Researcher: The target is a Cro/CI family transcriptional regulator from Pseudomonadaceae, possibly a single domain of it: MQSCAIGERLREERERFGWNQEELGQLGGVNRNTQGKYEKGDRSPDAAYLAALAEKGVDVLYVLTGERKPQAPGDISAEETQLVTRYRRMSAEARVTIDSVSEALASFNK

The starting antibody Fv is: VH: EVTLKESGPALVKPTQTLTLTCTFSGFSLTDFRIKVGWIRQPPGKALEWLANINYEDKKFYNPSLKNRLTISKDTSKNQVVLTMTNMDPVDTATYYCARVRSRGLDVWGQGTMVTVSS VL: DIQMTQSPSSLSASVGDRVTITCLASEDLDDDLAWYQQKPGKAPKLLIYAASKLQSGVPSRFSGSGSGTDYTLTISSLQPEDFATYYCQQYNTNELTFGGGTKVEIK

The two are predicted to dock like this:
Amino acid sequence: MQSCAIGERLREERERFGWNQEELGQLGGVNRNTQGKYEKGDRSPDAAYLAALAEKGVDVLYVLTGERKPQAPGDISAEETQLVTRYRRMSAEARVTIDSVSEALASFNK
Amino acid sequence: EVTLKESGPALVKPTQTLTLTCTFSGFSLTDFRIKVGWIRQPPGKALEWLANINYEDKKFYNPSLKNRLTISKDTSKNQVVLTMTNMDPVDTATYYCARVRSRGLDVWGQGTMVTVSS
Amino acid sequence: DIQMTQSPSSLSASVGDRVTITCLASEDLDDDLAWYQQKPGKAPKLLIYAASKLQSGVPSRFSGSGSGTDYTLTISSLQPEDFATYYCQQYNTNELTFGGGTKVEIK
Repeated sequence: MQSCAIGERLREERERFGWNQEELGQLGGVNRNTQGKYEKGDRSPDAAYLAALAEKGVDVLYVLTGERKPQAPGDISAEETQLVTRYRRMSAEARVTIDSVSEALASFNK
Repeated sequence: EVTLKESGPALVKPTQTLTLTCTFSGFSLTDFRIKVGWIRQPPGKALEWLANINYEDKKFYNPSLKNRLTISKDTSKNQVVLTMTNMDPVDTATYYCARVRSRGLDVWGQGTMVTVSS
Repeated sequence: DIQMTQSPSSLSASVGDRVTITCLASEDLDDDLAWYQQKPGKAPKLLIYAASKLQSGVPSRFSGSGSGTDYTLTISSLQPEDFATYYCQQYNTNELTFGGGTKVEIK
């Protein structure tokens, strides 16, 4: 039962990102058949798989628990989620650079 | 409004290389959820998928034709290019480009007819 | 690669008929299946995605069903504009494959 709910939410996240099973499997280090078993609840994904998905912006806490992380108002897209994920993996020095570039670009009226 | 348009030669001689360009608007290939693909259809026959390309320049080819196909993109021009080598009269078909999403091929170009003959 | 077998290859029907088209996959698609309509001289149009979800703007007389390897497109009451060729297509893998098509003709 918990595995079925996890599998359903995993498919939900895959579809939110526009991936097919082969693509998501590759991101998580498993083949298409294993990915299908995860989504059906026939097999539970392990921590290494979930960690890999988290690096790509999948809400793995939602996958495991059914509760989404608190988000800023106005719902964040899958594209924006990937951007935030990349930012969080940056060094503090790189984040300062991105903050400066993004502020400058946002200040220019396109 | 999302659009795609195919351009290239209408006539190609056997053994020549076909180069087709897909020019699109209303979306960008910087969106990780999107690919652009090529599909062909010989007159009176079924659809055949040829190739896809995604935002990371990851390329996917029909295995039966992979040795003859090359797909590339120019994200800044909103263009995807298909090259098919060693053309033969059996390759006579309408060639389509289409936007590929998790919902399948949701927007198609009008297609361009390519005839391969002497 | 995944082989897609579509049947029938053609059928004749009258306006108002219920039409059913089947698509068999060589491997489990887990509902990653789309249906397209193509009229002569035109590009295909997406009708159904995820096996059963109706694309925006498609009339509700079109429906998709099935799971695993067996999928069905149904037109509940055939209209004159529905005479076309229909294709199924799997997108469960990166190597997309189409069915052979079903031509629906007026009787």

Where do they meet?

Modeller: All the structures and binding effects here come from computation, not experiment. Numbering runs sequentially along each chain, and antibody residues are marked heavy or light. The site is mostly helical. Acidic residues in light CDR1 face the target's R11, R14, R32 and K40, while light CDR3 hydrogen bonds along its N20, Q21 and E22. The heavy chain meets target F17, G18 and E23.

Researcher: How does a candidate with light E27Q, D32Q and T93N fare?

Modeller: Light E27 forms a salt bridge with target R32, and light D32 with R11 and R14. Light T93 lies against target R32, its backbone hydrogen bonding to N20. Computed binding goes down sharply, so the start remains the running best. No reliable pose emerges. Neutralizing the acids may be responsible, but the changes aren't separated.

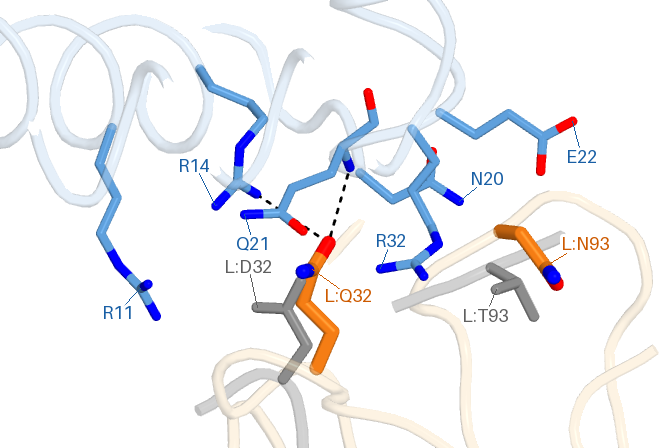
Light D32Q and T93N, with old side chains gray, new ones orange, and target residues, including R11, R14, N20 and R32, blue. These views use one predicted model apiece and draw its polar contacts as dashes; some don't hold up in repeat predictions, and the text doesn't count them.

Researcher: What about light D30Y?

Modeller: Light D30 pairs with target R11 and hydrogen bonds to Q21, but sits near the like-charged E39. Predicted binding is stronger, and this becomes the running best. Tyrosine keeps a backbone hydrogen bond to target R11, lies across Q21, N33, G36 and K40, and hydrogen bonds to N33. Light N92 also gains a backbone bond with target E22. Broader packing and less repulsion probably outweigh the lost salt bridge.

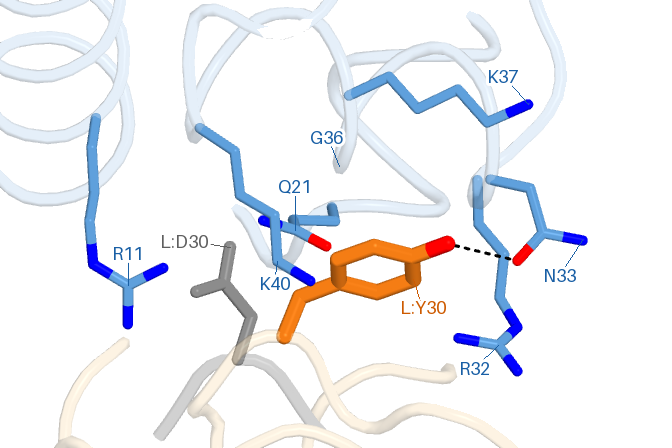
Light D30Y among target R11, Q21, N33, G36 and K40.

Researcher: And light Y30L?

Modeller: That replaces the ring spanning target Q21, N33, G36 and K40. The predicted effect is negative, so tyrosine stays. Leucine still reaches target Q21 and K40 but misses N33 and G36, suggesting that the ring's reach and hydroxyl matter.

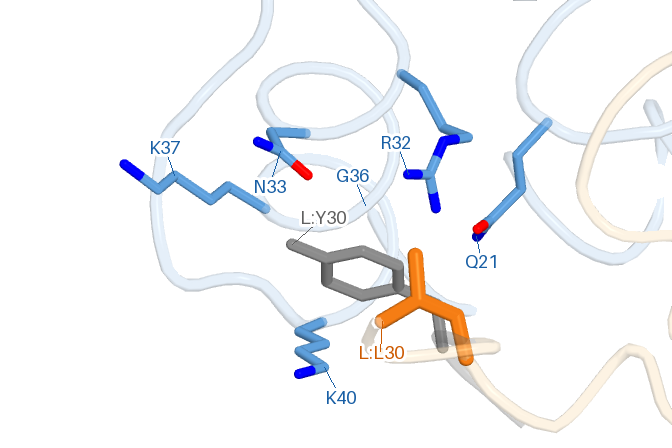
Light Y30L with target Q21, N33, G36 and K40.

Researcher: What does heavy F32I do?

Modeller: Heavy F32 rests against target F17, A78, E79 and Q82. Computed binding is about the same, and the change isn't kept. Isoleucine retains target F17 and Q82, and its backbone hydrogen bonds to Q82, perhaps offsetting the reduced packing.

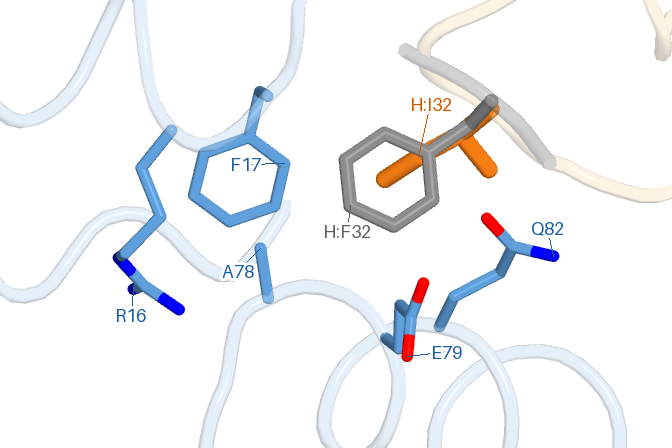
Heavy F32I beside target F17, A78, E79 and Q82.

Researcher: And heavy Y55N?

Modeller: Heavy Y55 hydrogen bonds to target Q82. The predicted effect is neutral, leaving the running best as it is. Asparagine makes no lasting contact, while light K53 gains a salt bridge to target E15. The lost bond seems either minor or compensated.

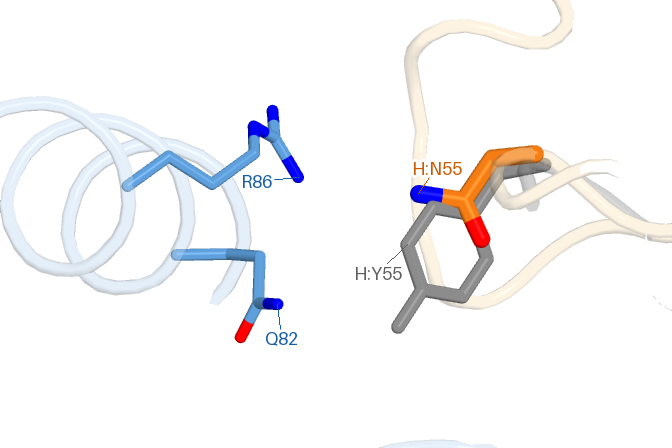
Heavy Y55N with target Q82 and R86.

Researcher: What happens with light Y30K?

Modeller: The tyrosine bonds to target R11 and N33 and leans on K40. There is a large predicted loss, so it stays. The lysine candidate can't be placed with confidence, but a positive charge near target R11 and K40 is plausibly repelled.

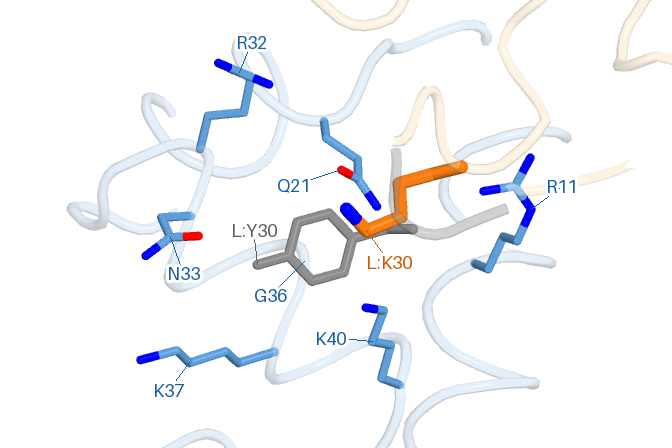
Light Y30K near target R11, R32, K37 and K40.

Researcher: How about heavy D31Y and K58H with light T93K?

Modeller: Heavy D31 lies near the like-charged target E79, heavy K58 hydrogen bonds to target Q26, and light T93 touches target R32. Predicted binding is much weaker, and all three are dropped. There is no dependable pose. Lysine beside target R32 could be unfavorable, though either heavy change might contribute.

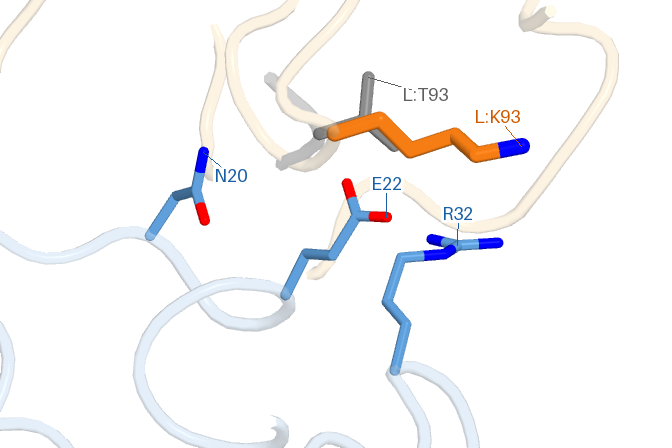
Light T93K with target N20, E22 and R32.

Researcher: What comes of heavy S102R?

Modeller: Heavy S102 fits against target E15 and G18 and hydrogen bonds to the E15 backbone. Computed binding goes down, so serine is retained. Arginine finds no stable partner, and light Y30 loses its packing against target N33. This spot probably has little room for a long side chain.

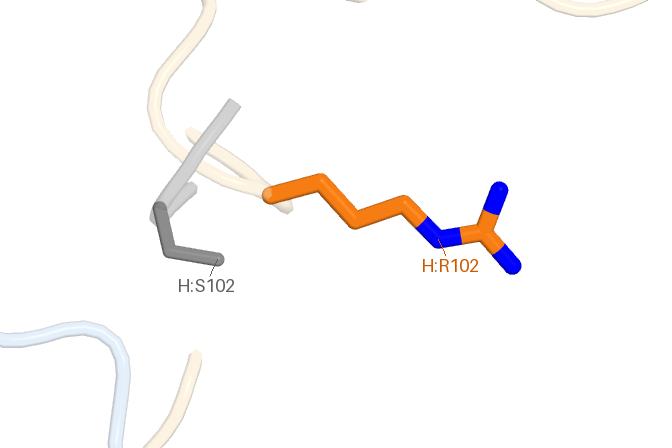
Heavy S102R, with the old binder laid onto the new pose and no target residue near enough to draw.

Researcher: And light D32P?

Modeller: The aspartate bridges to target R11 and R14. The predicted effect is negative, and the running best stands. The new pose is uncertain, but proline removes the charge and may distort the loop.

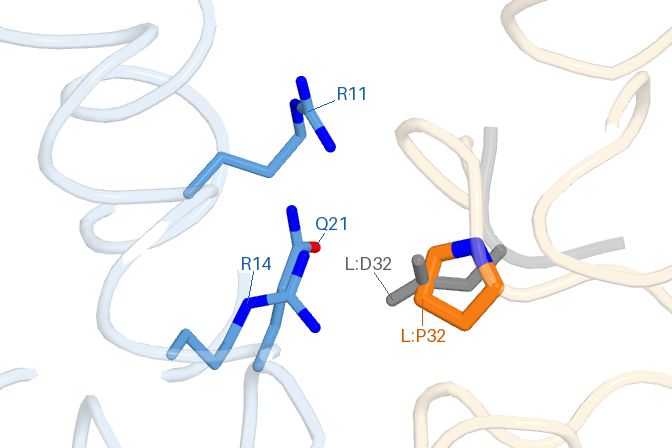
Light D32P beside target R11, R14 and Q21.

Researcher: What about light L29V?

Modeller: Light L29 has no consistent contact with the target. Computed binding goes up, and valine joins light Y30 in the running best. It only grazes target R32, so contacts don't explain the result. A smaller side chain might help the loop settle.

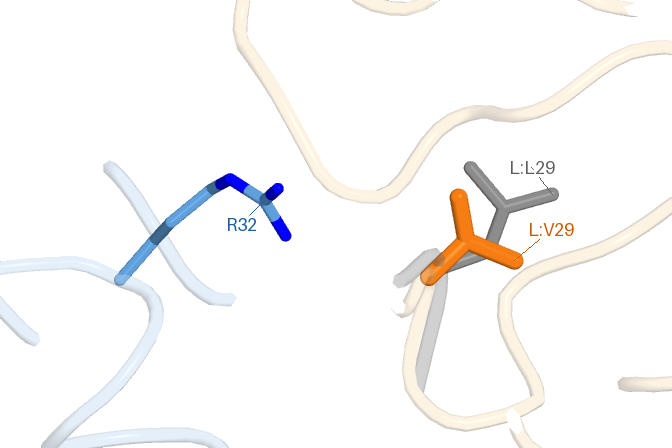
Light L29V with target R32.

Researcher: How do light E27Y, D28F and D32S fare together?

Modeller: Those acids pair with target R32, with K40, and with R11 and R14, respectively. The predicted loss is large, and none is carried forward. No trustworthy pose results. Stripping so much negative charge from a loop facing basic residues is a likely cause.

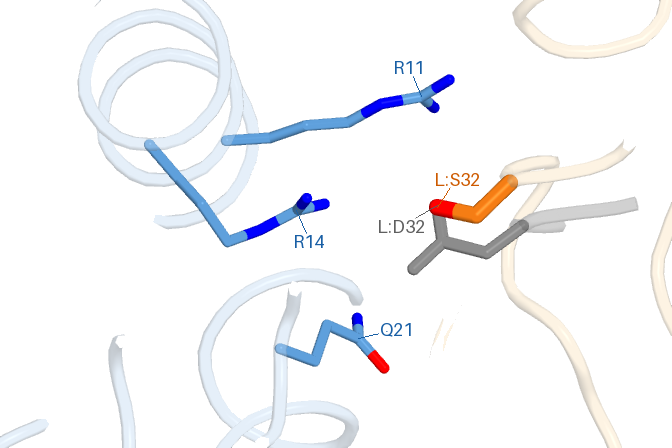
Light D32S near target R11, R14 and Q21.

Researcher: And heavy R33L with light Y30D and N94A?

Modeller: Heavy R33 rests on target F17, light Y30 covers the patch around target N33, and light N94 hydrogen bonds to target N20 and E22. Predicted binding is far weaker, so the running best holds. The new contacts are unresolved. Undoing light D30Y probably hurts, given its earlier effect alone, but the other changes' shares are unknown.

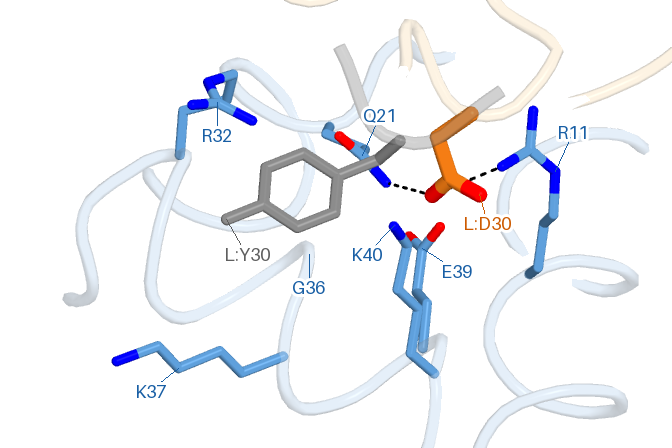
Light Y30D among target R11, Q21, E39 and K40.

Researcher: What about light V29D, D32E and T93N?

Modeller: Light V29 brushes target R32, light D32 pairs with target R11 and R14, and light T93 contacts target N20 and R32. This brings a predicted loss and is set aside. Light E32 keeps target R14 and reaches N20 and Q21, but loses R11. Light D29 skims target Q21 and R32, and light N93 packs against target E22 instead of R32. Light Y30 and N92 also lose packing against target Q21. Together the changes may disturb the fit, even with an acid still at light 32.

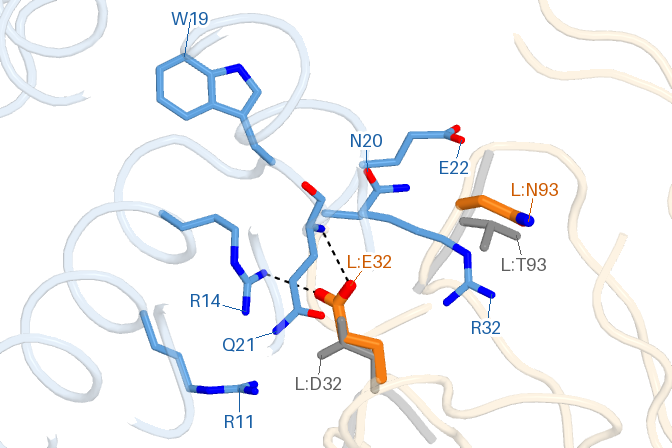
Light D32E and T93N with target R11, R14, N20, Q21, E22 and R32.

Researcher: What does heavy F32I do on the current running best?

Modeller: Here the phenylalanine touches only target F17. Predicted binding is again essentially unchanged, and the candidate isn't adopted. Isoleucine meets target F17 and Q82, so the ring appears dispensable.

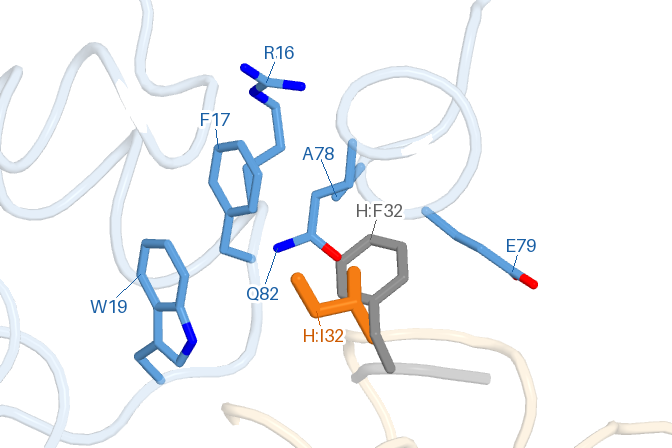
Heavy F32I near target F17, W19 and Q82.

Researcher: And heavy F32I combined with heavy Y55H and light E95V?

Modeller: Heavy F32 sits on target F17, while heavy Y55 and light E95 have no persistent target contact here. There is a predicted gain, and all three enter the running best. Isoleucine keeps target F17, and the other two still make no steady contact. Elsewhere, heavy K35 hydrogen bonds to the target's G18 backbone, heavy K58 pairs with target E23, and heavy F60 packs against that same glutamate. Light D32 also no longer sits close to target E15. The benefit may come from an indirect shift in fit, and no single change can be credited.

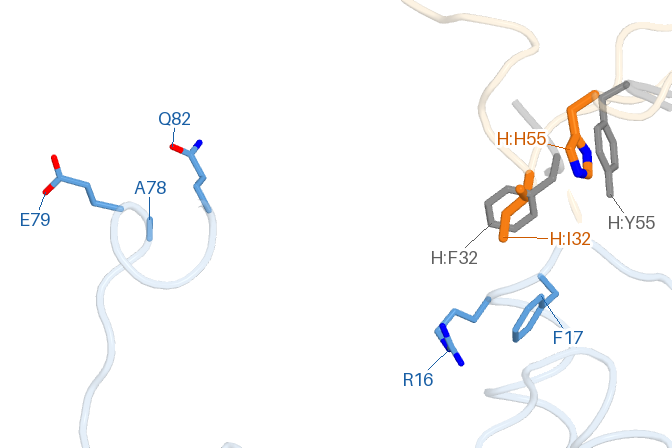
Heavy F32I and Y55H with target R16, F17 and Q82.

Researcher: How about heavy I32S?

Modeller: The isoleucine lies against target F17. Computed binding holds roughly level, and isoleucine stays. Serine only skims target R16, F17 and G18, which suggests that packing here contributes little.

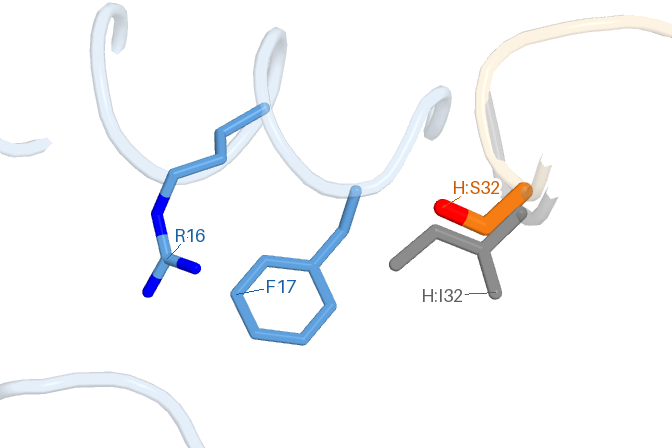
Heavy I32S beside target R16 and F17.

Researcher: And light E27A?

Modeller: Light E27 has a salt bridge to target R32. The predicted effect is about neutral, so glutamate remains. Alanine hardly reaches that arginine. The bridge may matter little because light D28, N92 and T93 also engage it.

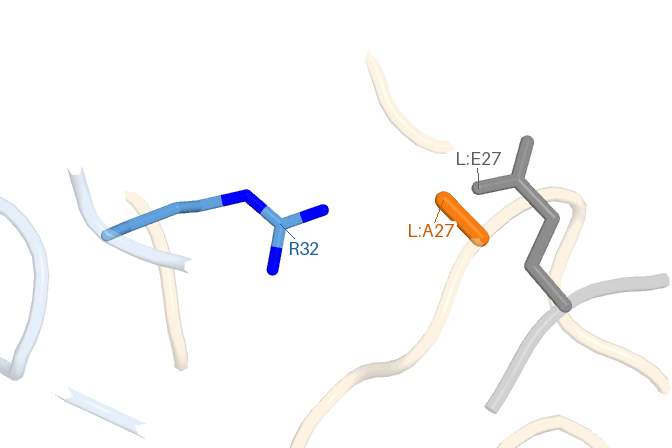
Light E27A with target R32.

Researcher: Which candidate ranks best overall?

Modeller: The one carrying heavy F32I and Y55H with light L29V, D30Y and E95V: VH: EVTLKESGPALVKPTQTLTLTCTFSGFSLTDIRIKVGWIRQPPGKALEWLANINHEDKKFYNPSLKNRLTISKDTSKNQVVLTMTNMDPVDTATYYCARVRSRGLDVWGQGTMVTVSS VL: DIQMTQSPSSLSASVGDRVTITCLASEDVYDDLAWYQQKPGKAPKLLIYAASKLQSGVPSRFSGSGSGTDYTLTISSLQPEDFATYYCQQYNTNVLTFGGGTKVEIK

Its predicted binding is much stronger than the start's, with moderate confidence in the modelled interface.

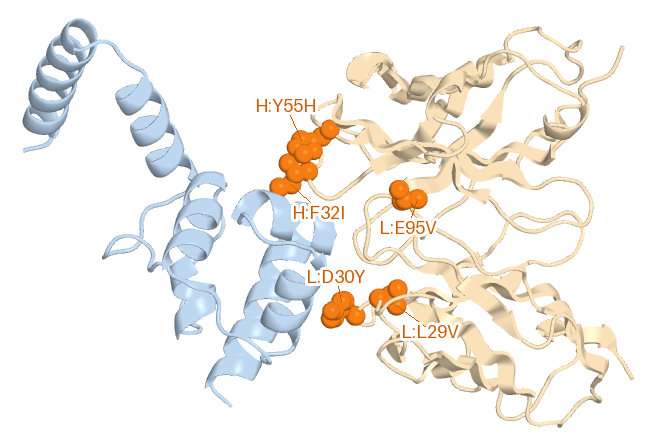
The whole final complex, with the target pale blue, the binder pale orange, and side chains that differ from the start as orange spheres.

Researcher: What does this target want from a binder?

Modeller: The predictions favor tyrosine at light 30, spread over target Q21, N33, G36 and K40, and aspartate at light 32, paired with target R11. They prefer valine to leucine at light 29, and a small serine to arginine at heavy 102. In the best model, polar light N92, T93 and N94 hydrogen bond along target N20 to E22, while heavy K35, K58 and F60 surround target E23 with positive charge and aromatic packing, though no single change tests these positions. Heavy 32, heavy 55 and light 27 appear more tolerant. The predictions argue against lysine or leucine at light 30, proline at light 32, and changes that strip several light CDR1 acids at once from this basic face.